# Mutating a minibinder against a Vibrio deacylase

The target was the Cys-tRNA(Pro)/Cys-tRNA(Cys) deacylase from Vibrio.

Target sequence: MQETVREILSESGFSYSIETYEYNPQGSAIGVQAAKSMGQAETNVAKTLIIEVDKKHPVCAVLPAHKKTNMEAIAALIDGKKARMMNAEKSTQMTGFQSGGTSPLGVFKLMPVFIAQELEQITSMYVNAGGRGVVVKIAPQHLAQITSAKFVDISI

Starting binder: GLEERFLRLFQRLSADEAHEVAEGLQERLIEEGTPEADRAIFALQRAYIRYFEWRRALPEEARRAAR

The two are predicted to dock like this:
């Protein structure tokens, strides 16, 4: 877990827990792997994506791990035309996270954070804590307060 | 507060200008690295997103004129 993420969670005063799962670098759908490993419903595990709008404006999207990202909706949030996943090497250089270890708690000073609106309705969810195989269980409302994130319709 | 001052600044700008100004200010605040700069980053980010919410609520003709 990234030390900055630990400090942010500790200082927040919100309830959270840190859990681990077996990370498989060979697989895809890392969030689905986490759900299976921890015995959690896929709707309770979120993935954290670093997205570029119009090739230069980064945003962070947090959405259910089993859902697809609505890139058109993401671009519209900042009046852009096109959104795509940021290149993995560039994302690592900008954020310090490896793919599969990106945390919204480690990027919110670098870019705006958006949380899929269906996550607002659940009691708690798992998001990465800044390391492969390390997640934090936290209420979506608390994550949004820490990161100043908005709940938005960005999954399909 | 600081967030509202940033929002009023952005509302005078086009979307392209708002992107550039917000990212430039954020970069400078990150470089400064003080607790005051960190608080300003949060206010800046909130204002930035509120600006685009405000733009989307404008009538279409007003949005085209503002670029």
């Amino acid at each position: 877990m990234q030390e900055t993420v630990r400090e942010i969670l500790s200082e927040s005063g919100f309830s959270y827990s840190i859990e681990t799962y077996e990370y498989n670098p060979q697989g895809s759908a890392i969030g689905v792997q986490a759900a299976k490993s921890m015995g959690q419903a896929e709707t309770n595990v979120a993935k954290t994506l670093i997205i570029e709008v119009d090739k230069k404006h980064p945003v962070c999207a947090v959405l259910p791990a089993h859902k697809k990202t609505n890139m058109e909706a993401i671009a519209a949030l900042i009046d852009g035309k096109k959104a795509r996943m940021m290149n993995a090497e560039k994302s690592t250089q900008m954020t310090g996270f490896q793919s599969g270890g990106t945390s919204p708690l480690g990027v919110f000073k670098l870019m705006p954070v958006f949380i899929a609106q269906e996550l607002e309705q659940i009691t708690s969810m798992y998001v990465n804590a800044g390391g492969r195989g390390v997640v934090v269980k936290i209420a979506p409302q608390h994550l949004a307060q820490i990161t100043s994130a908005k709940f938005v319709d960005i999954s399909i | 507060g600081l967030e509202e001052r940033f929002l009023r600044l952005f509302q005078r700008l086009s979307a392209d200008e708002a992107h550039e100004v917000a990212e430039g200010l954020q970069e400078r605040l990150i470089e400064e690295g003080t607790p005051e700069a960190d608080r300003a980053i949060f206010a800046l980010q909130r204002a930035y997103i509120r600006y685009f919410e405000w733009r989307r609520a404008l009538p279409e003709e007003a949005r085209r004129a503002a670029r």

All structures and binding outcomes here were computed, and none was tested by experiment.

1. R46→Y was predicted to weaken affinity sharply. On the binder's third helix, R46 had packed against target S148 and hydrogen-bonded to it. The variant had no reliable docked model, perhaps because a rigid ring suited this polar spot poorly.

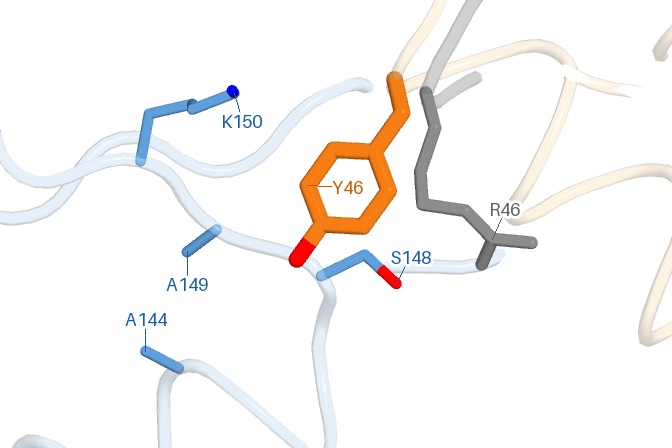
R46→Y near target S148 and K150, with the old side chain gray, the new one orange and target residues blue. Here and below, any dashes link polar atoms that lie close in one sampled model; some don't hold up in repeat predictions, and the text doesn't count them.

2. After Q26→M + Q45→E, the binder showed a large loss in predicted affinity. Q26, on helix 2, had hydrogen-bonded to the backbone of target L110, and Q45, on helix 3, to that of F108 and K109. Neither replacement side chain normally donates a hydrogen bond, which may explain the unsettled docking, though their effects could not be separated.

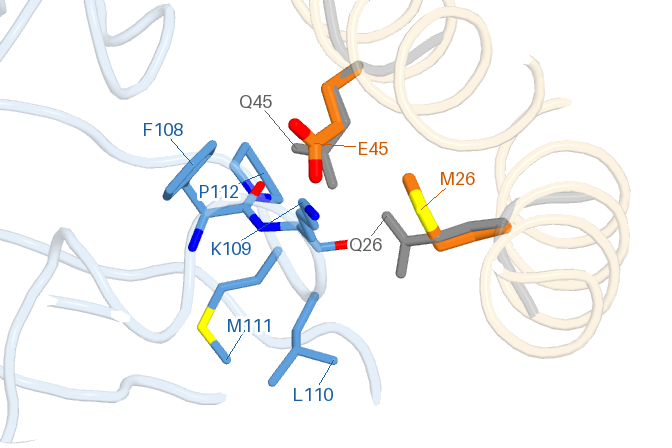
Q26→M + Q45→E, laid onto the earlier pose, beside target F108 to P112.

3. For Q45→T, the computed binding was much weaker than the reference, with no dependable pose. Threonine was probably too short to make glutamine's bonds to the target backbone, and in this sequence nothing appeared to compensate.

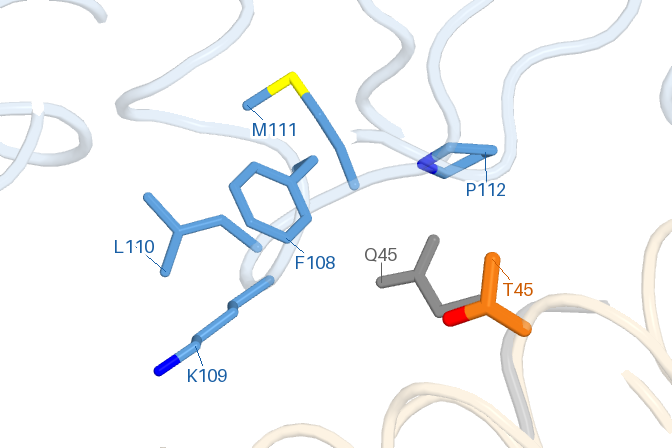
Q45→T, overlaid on the earlier pose, with target F108 to P112.

4. The R46→Q + I49→W variant was predicted to bind far less strongly and could not be placed with confidence. Binder I49 had nestled against target P112, F114 and K150, where tryptophan may have been too bulky. Replacing R46 could also have been responsible.

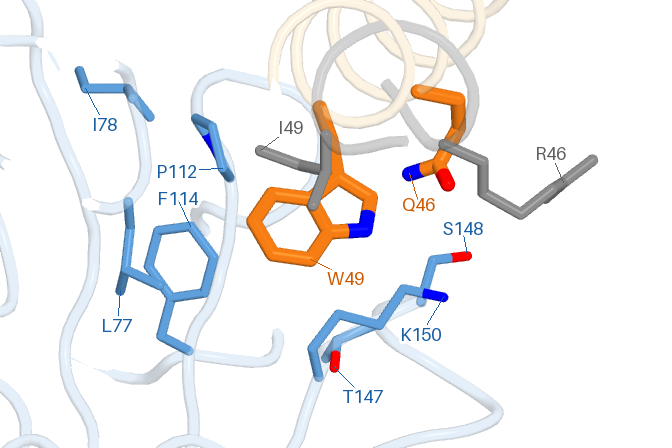
R46→Q + I49→W near target P112, F114, S148 and K150.

5. With Q45→R, the expected outcome was essentially no change. The arginine lay against target M111 and P112 instead of bonding to the backbone. Binder R56 gained packing on target L77, while D38, R46 and Y48 each lost a contact. Gains and losses seemed to cancel, and the starting design remained the reference.

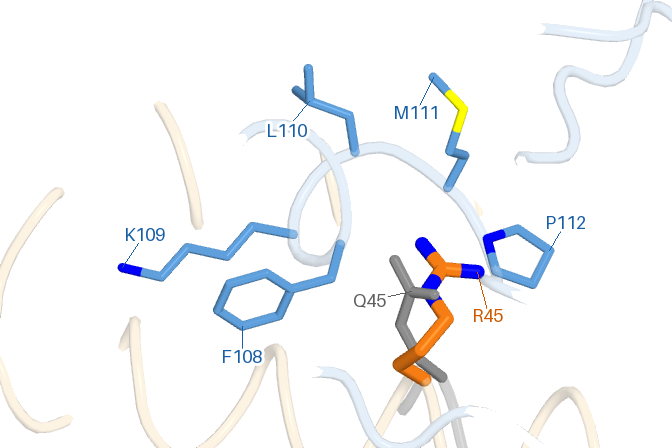
Q45→R beside target F108, K109, M111 and P112.

6. Q26→R + R64→E improved predicted affinity. R26 gave up the backbone bond to target L110 but packed along both K109 and L110, as its long aliphatic stem allows. Binder D38 and Y48 lost some packing. Position 64, on helix 4, had no lasting target contact either way, so R26 was the likelier contributor, although it was never tested alone. This variant became the reference.

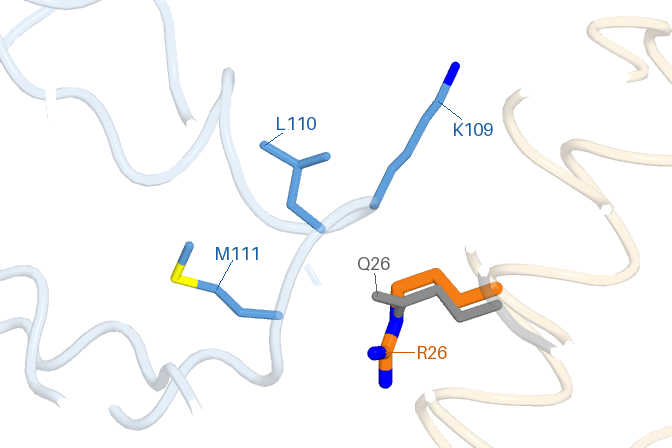
Q26→R with target K109, L110 and M111.

7. After E53→Q, modelled affinity fell relative to the reference. Binder E53 had only grazed target K150, yet the neutral glutamine held no contact at all, and binder R56 lost its bond to the backbone of target L77. Even a loosely placed negative charge seemed useful near that lysine.

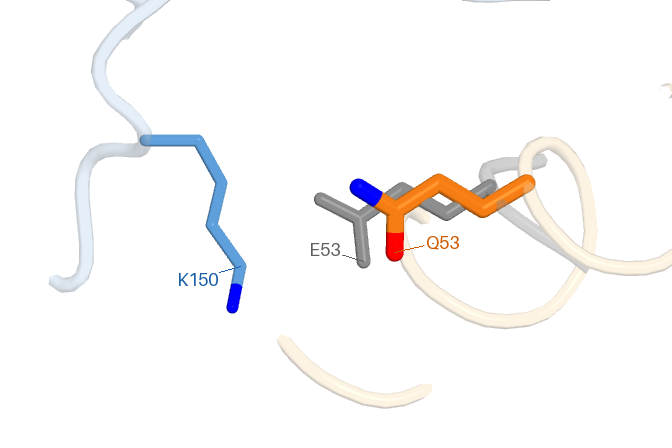
E53→Q and target K150.

8. For D38→A, the prediction was weakened binding. D38, early in helix 3, had formed a salt bridge with target K109. Alanine made no persistent contact, so the missing charge pair was the simplest explanation.

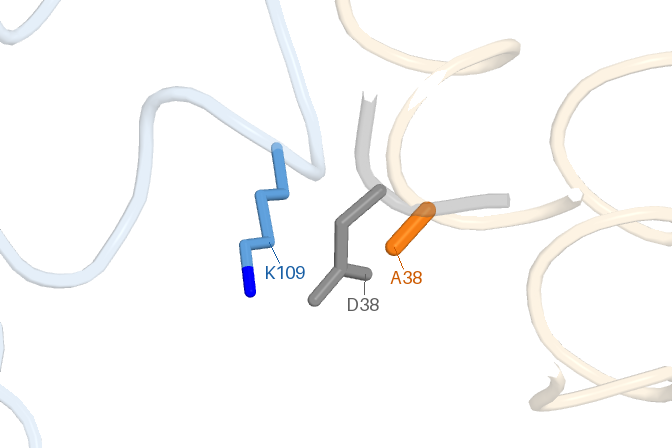
D38→A and target K109.

9. The F52→I variant was predicted to bind more strongly than the reference. The smaller, branched side chain kept target I78 and exchanged D79 for hydrophobic F114. Binder D16 gained a salt bridge to target K56 and a hydrogen bond to H57, and binder R67 reached the backbone of D79, while I49 and R56 lost contacts. The benefit may have come from this wider resettling, and I52 was carried forward.

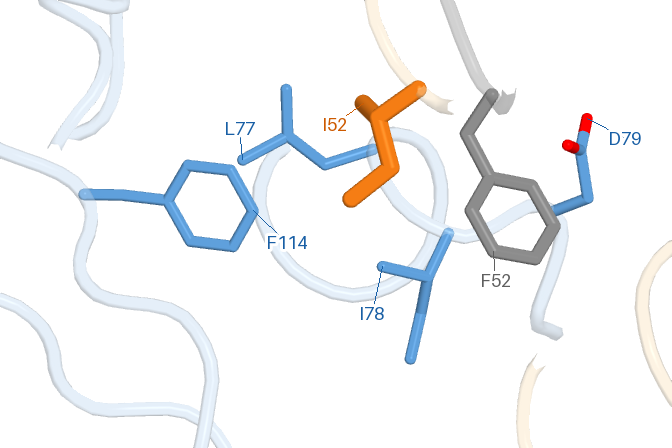
F52→I among target L77, I78, D79 and F114.

10. With D38→E + Q45→K, the computed outcome was a steep decline and no credible docking. Binder Q45 had been bonding to the backbone of target F108 and M111. Lysine may have fitted poorly there, and the longer glutamate may have misplaced the charge facing target K109. Either could have mattered.

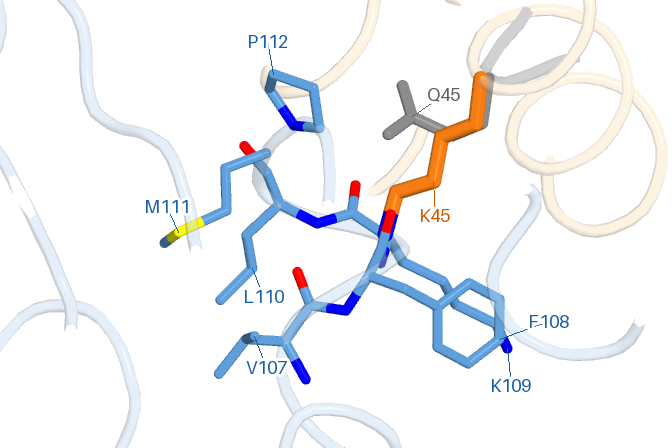
Q45→K, laid onto the earlier pose, near target F108, K109 and M111.

11. F42→V + R67→E greatly weakened predicted affinity. On helix 3, valine lost the ring's packing against target F108 and K109. At the binder's C terminus, a hydrogen bond to target D79 gave way to a like charge beside it. Binder H19 gained a bond to D79 but lost its packing on target H57, and binder D16 lost both polar contacts. Both mutations were plausible causes.

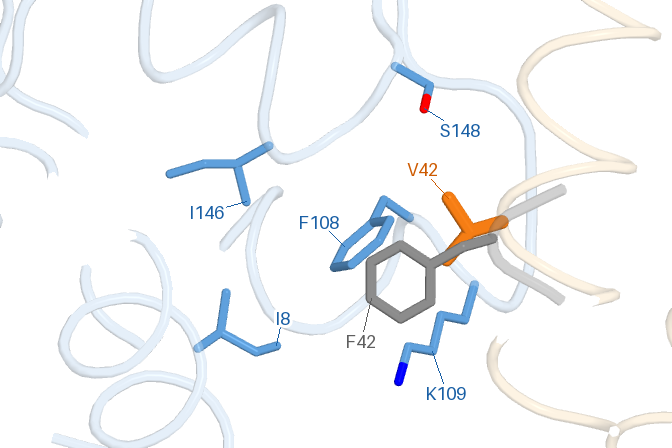
F42→V near target F108, K109 and I146.

12. After R46→T, the binder showed a loss in predicted affinity. R46 had by then only brushed target S148, whereas threonine hydrogen-bonded to it, so the contacts did not explain the result. Arginine's length or charge may have mattered.

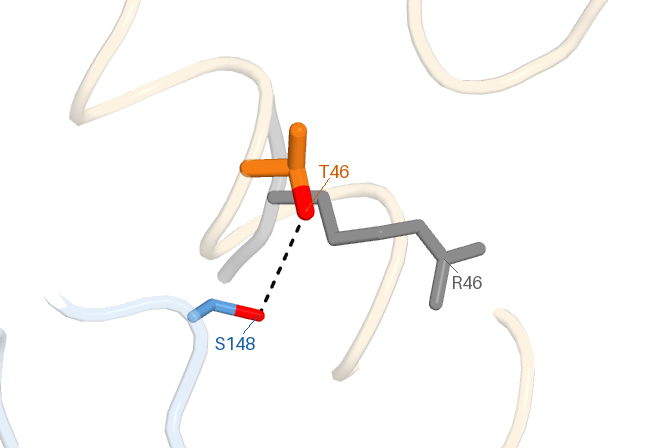
R46→T and target S148.

13. For R55→Y + R67→H, modelled binding was much weakened, and the pose was uncertain. Both binder arginines had engaged target D79, R55 by a salt bridge and R67 through the backbone. Removing both positive charges around this acid probably hurt, though neither mutation was isolated.

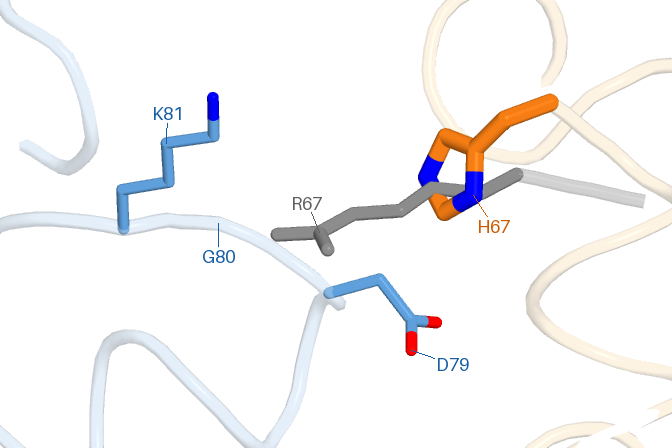
R67→H, overlaid on the earlier pose, with target D79, G80 and K81.

14. The Y48→F variant was predicted to bind far less strongly, with no trustworthy placement. Binder Y48 had rested on target P112, which phenylalanine should also be able to do. The hydroxyl appeared to matter, but the contacts did not show why.

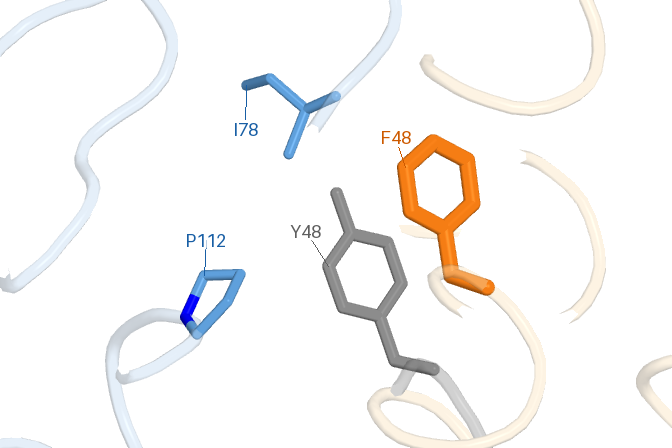
Y48→F with target I78 and P112.

15. With F42→H, the expected outcome was an improvement. Histidine kept a flat ring against target F108 but released K109. Binder R26, I30 and I49 gained packing on target M111, L110 and K150, respectively. A smaller, more polar ring may have let the helices settle closer, and this variant became the reference.

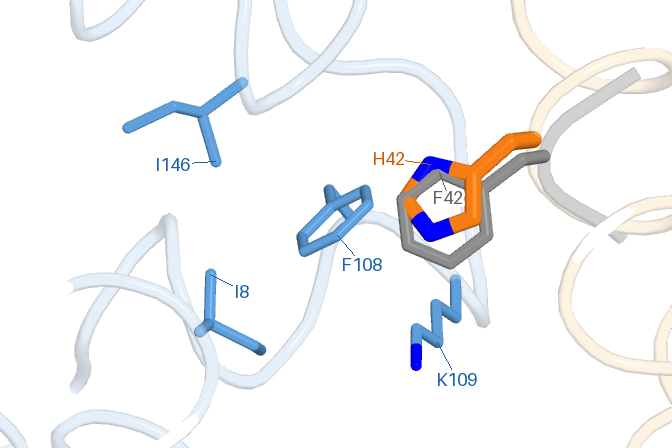
F42→H beside target F108, K109 and I146.

16. Q45→T + I52→F improved predicted affinity. T45 traded backbone bonds for packing on target P112 and S148, and the restored F52 returned to I78 and D79. Binder R26 now bonded to the backbone of target K109, and H42 and R46 to S148, although D16 lost its salt bridge and E53 its packing. Both mutations were kept. The sequence differed from variant 3 only by R26, H42 and E64, so threonine's value depended on its background, plausibly on neighbours supplying the hydrogen bonds.

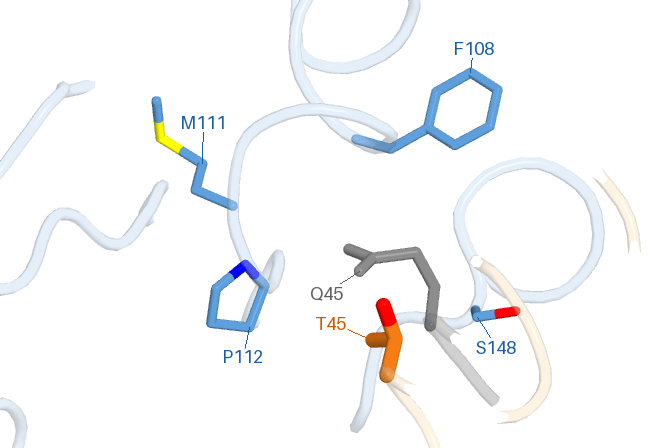
Q45→T with target F108, M111, P112 and S148.

17. After E53→D, predicted affinity was on a par with the reference, which was retained. The shorter acid preserved the salt bridge to target K150, while binder R56 came close to that lysine's like charge. Charge seemed to count for more than length at position 53.

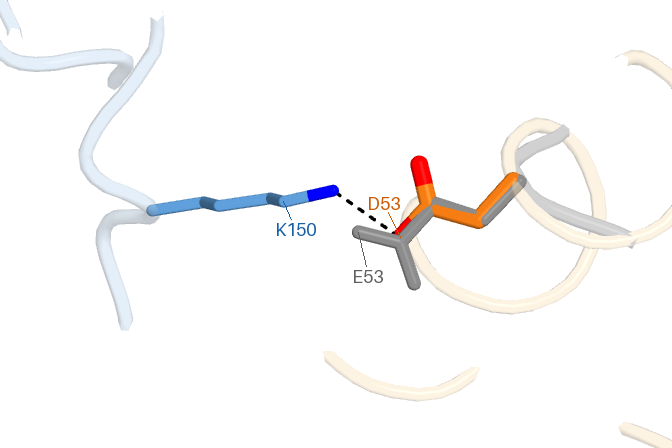
E53→D and target K150.

The best design was variant 16, which carried Q26→R + F42→H + Q45→T + R64→E. It had a confidently modelled interface and was predicted to bind far better than the start.

Final binder: GLEERFLRLFQRLSADEAHEVAEGLRERLIEEGTPEADRAIHALTRAYIRYFEWRRALPEEAREAAR

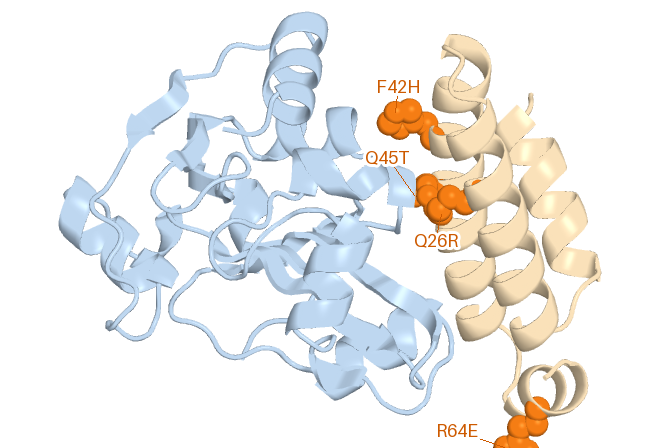
The final complex, with the target pale blue, the binder pale orange and side chains that differ from the start as orange spheres.

For this target, the predictions favor a packed centre flanked by complementary charges. In the centre, binder Y48, I49 and F52 covered target I78, P112 and F114. Position 48 preferred tyrosine to phenylalanine, while 52 accepted phenylalanine or isoleucine in different backgrounds. Around them, the models favor acids at binder 38 and 53, facing target K109 and K150, and arginines at 55 and 67, facing D79. Binder A15, H19, E23, I41 and R56 also contributed contacts but were never varied.

Along the target's F108 to P112 stretch and nearby S148, the predictions favor arginine at binder 26 and 46 and histidine at 42. Threonine at 45 suited only the later background, while glutamine or arginine served in the original one. They argue against neutralizing the two acids, replacing R46 or removing the hydroxyl of Y48. Less certainly, since these came from paired mutations, they discourage tryptophan at 49, valine at 42, glutamate or lysine at 45, and an acid facing target D79.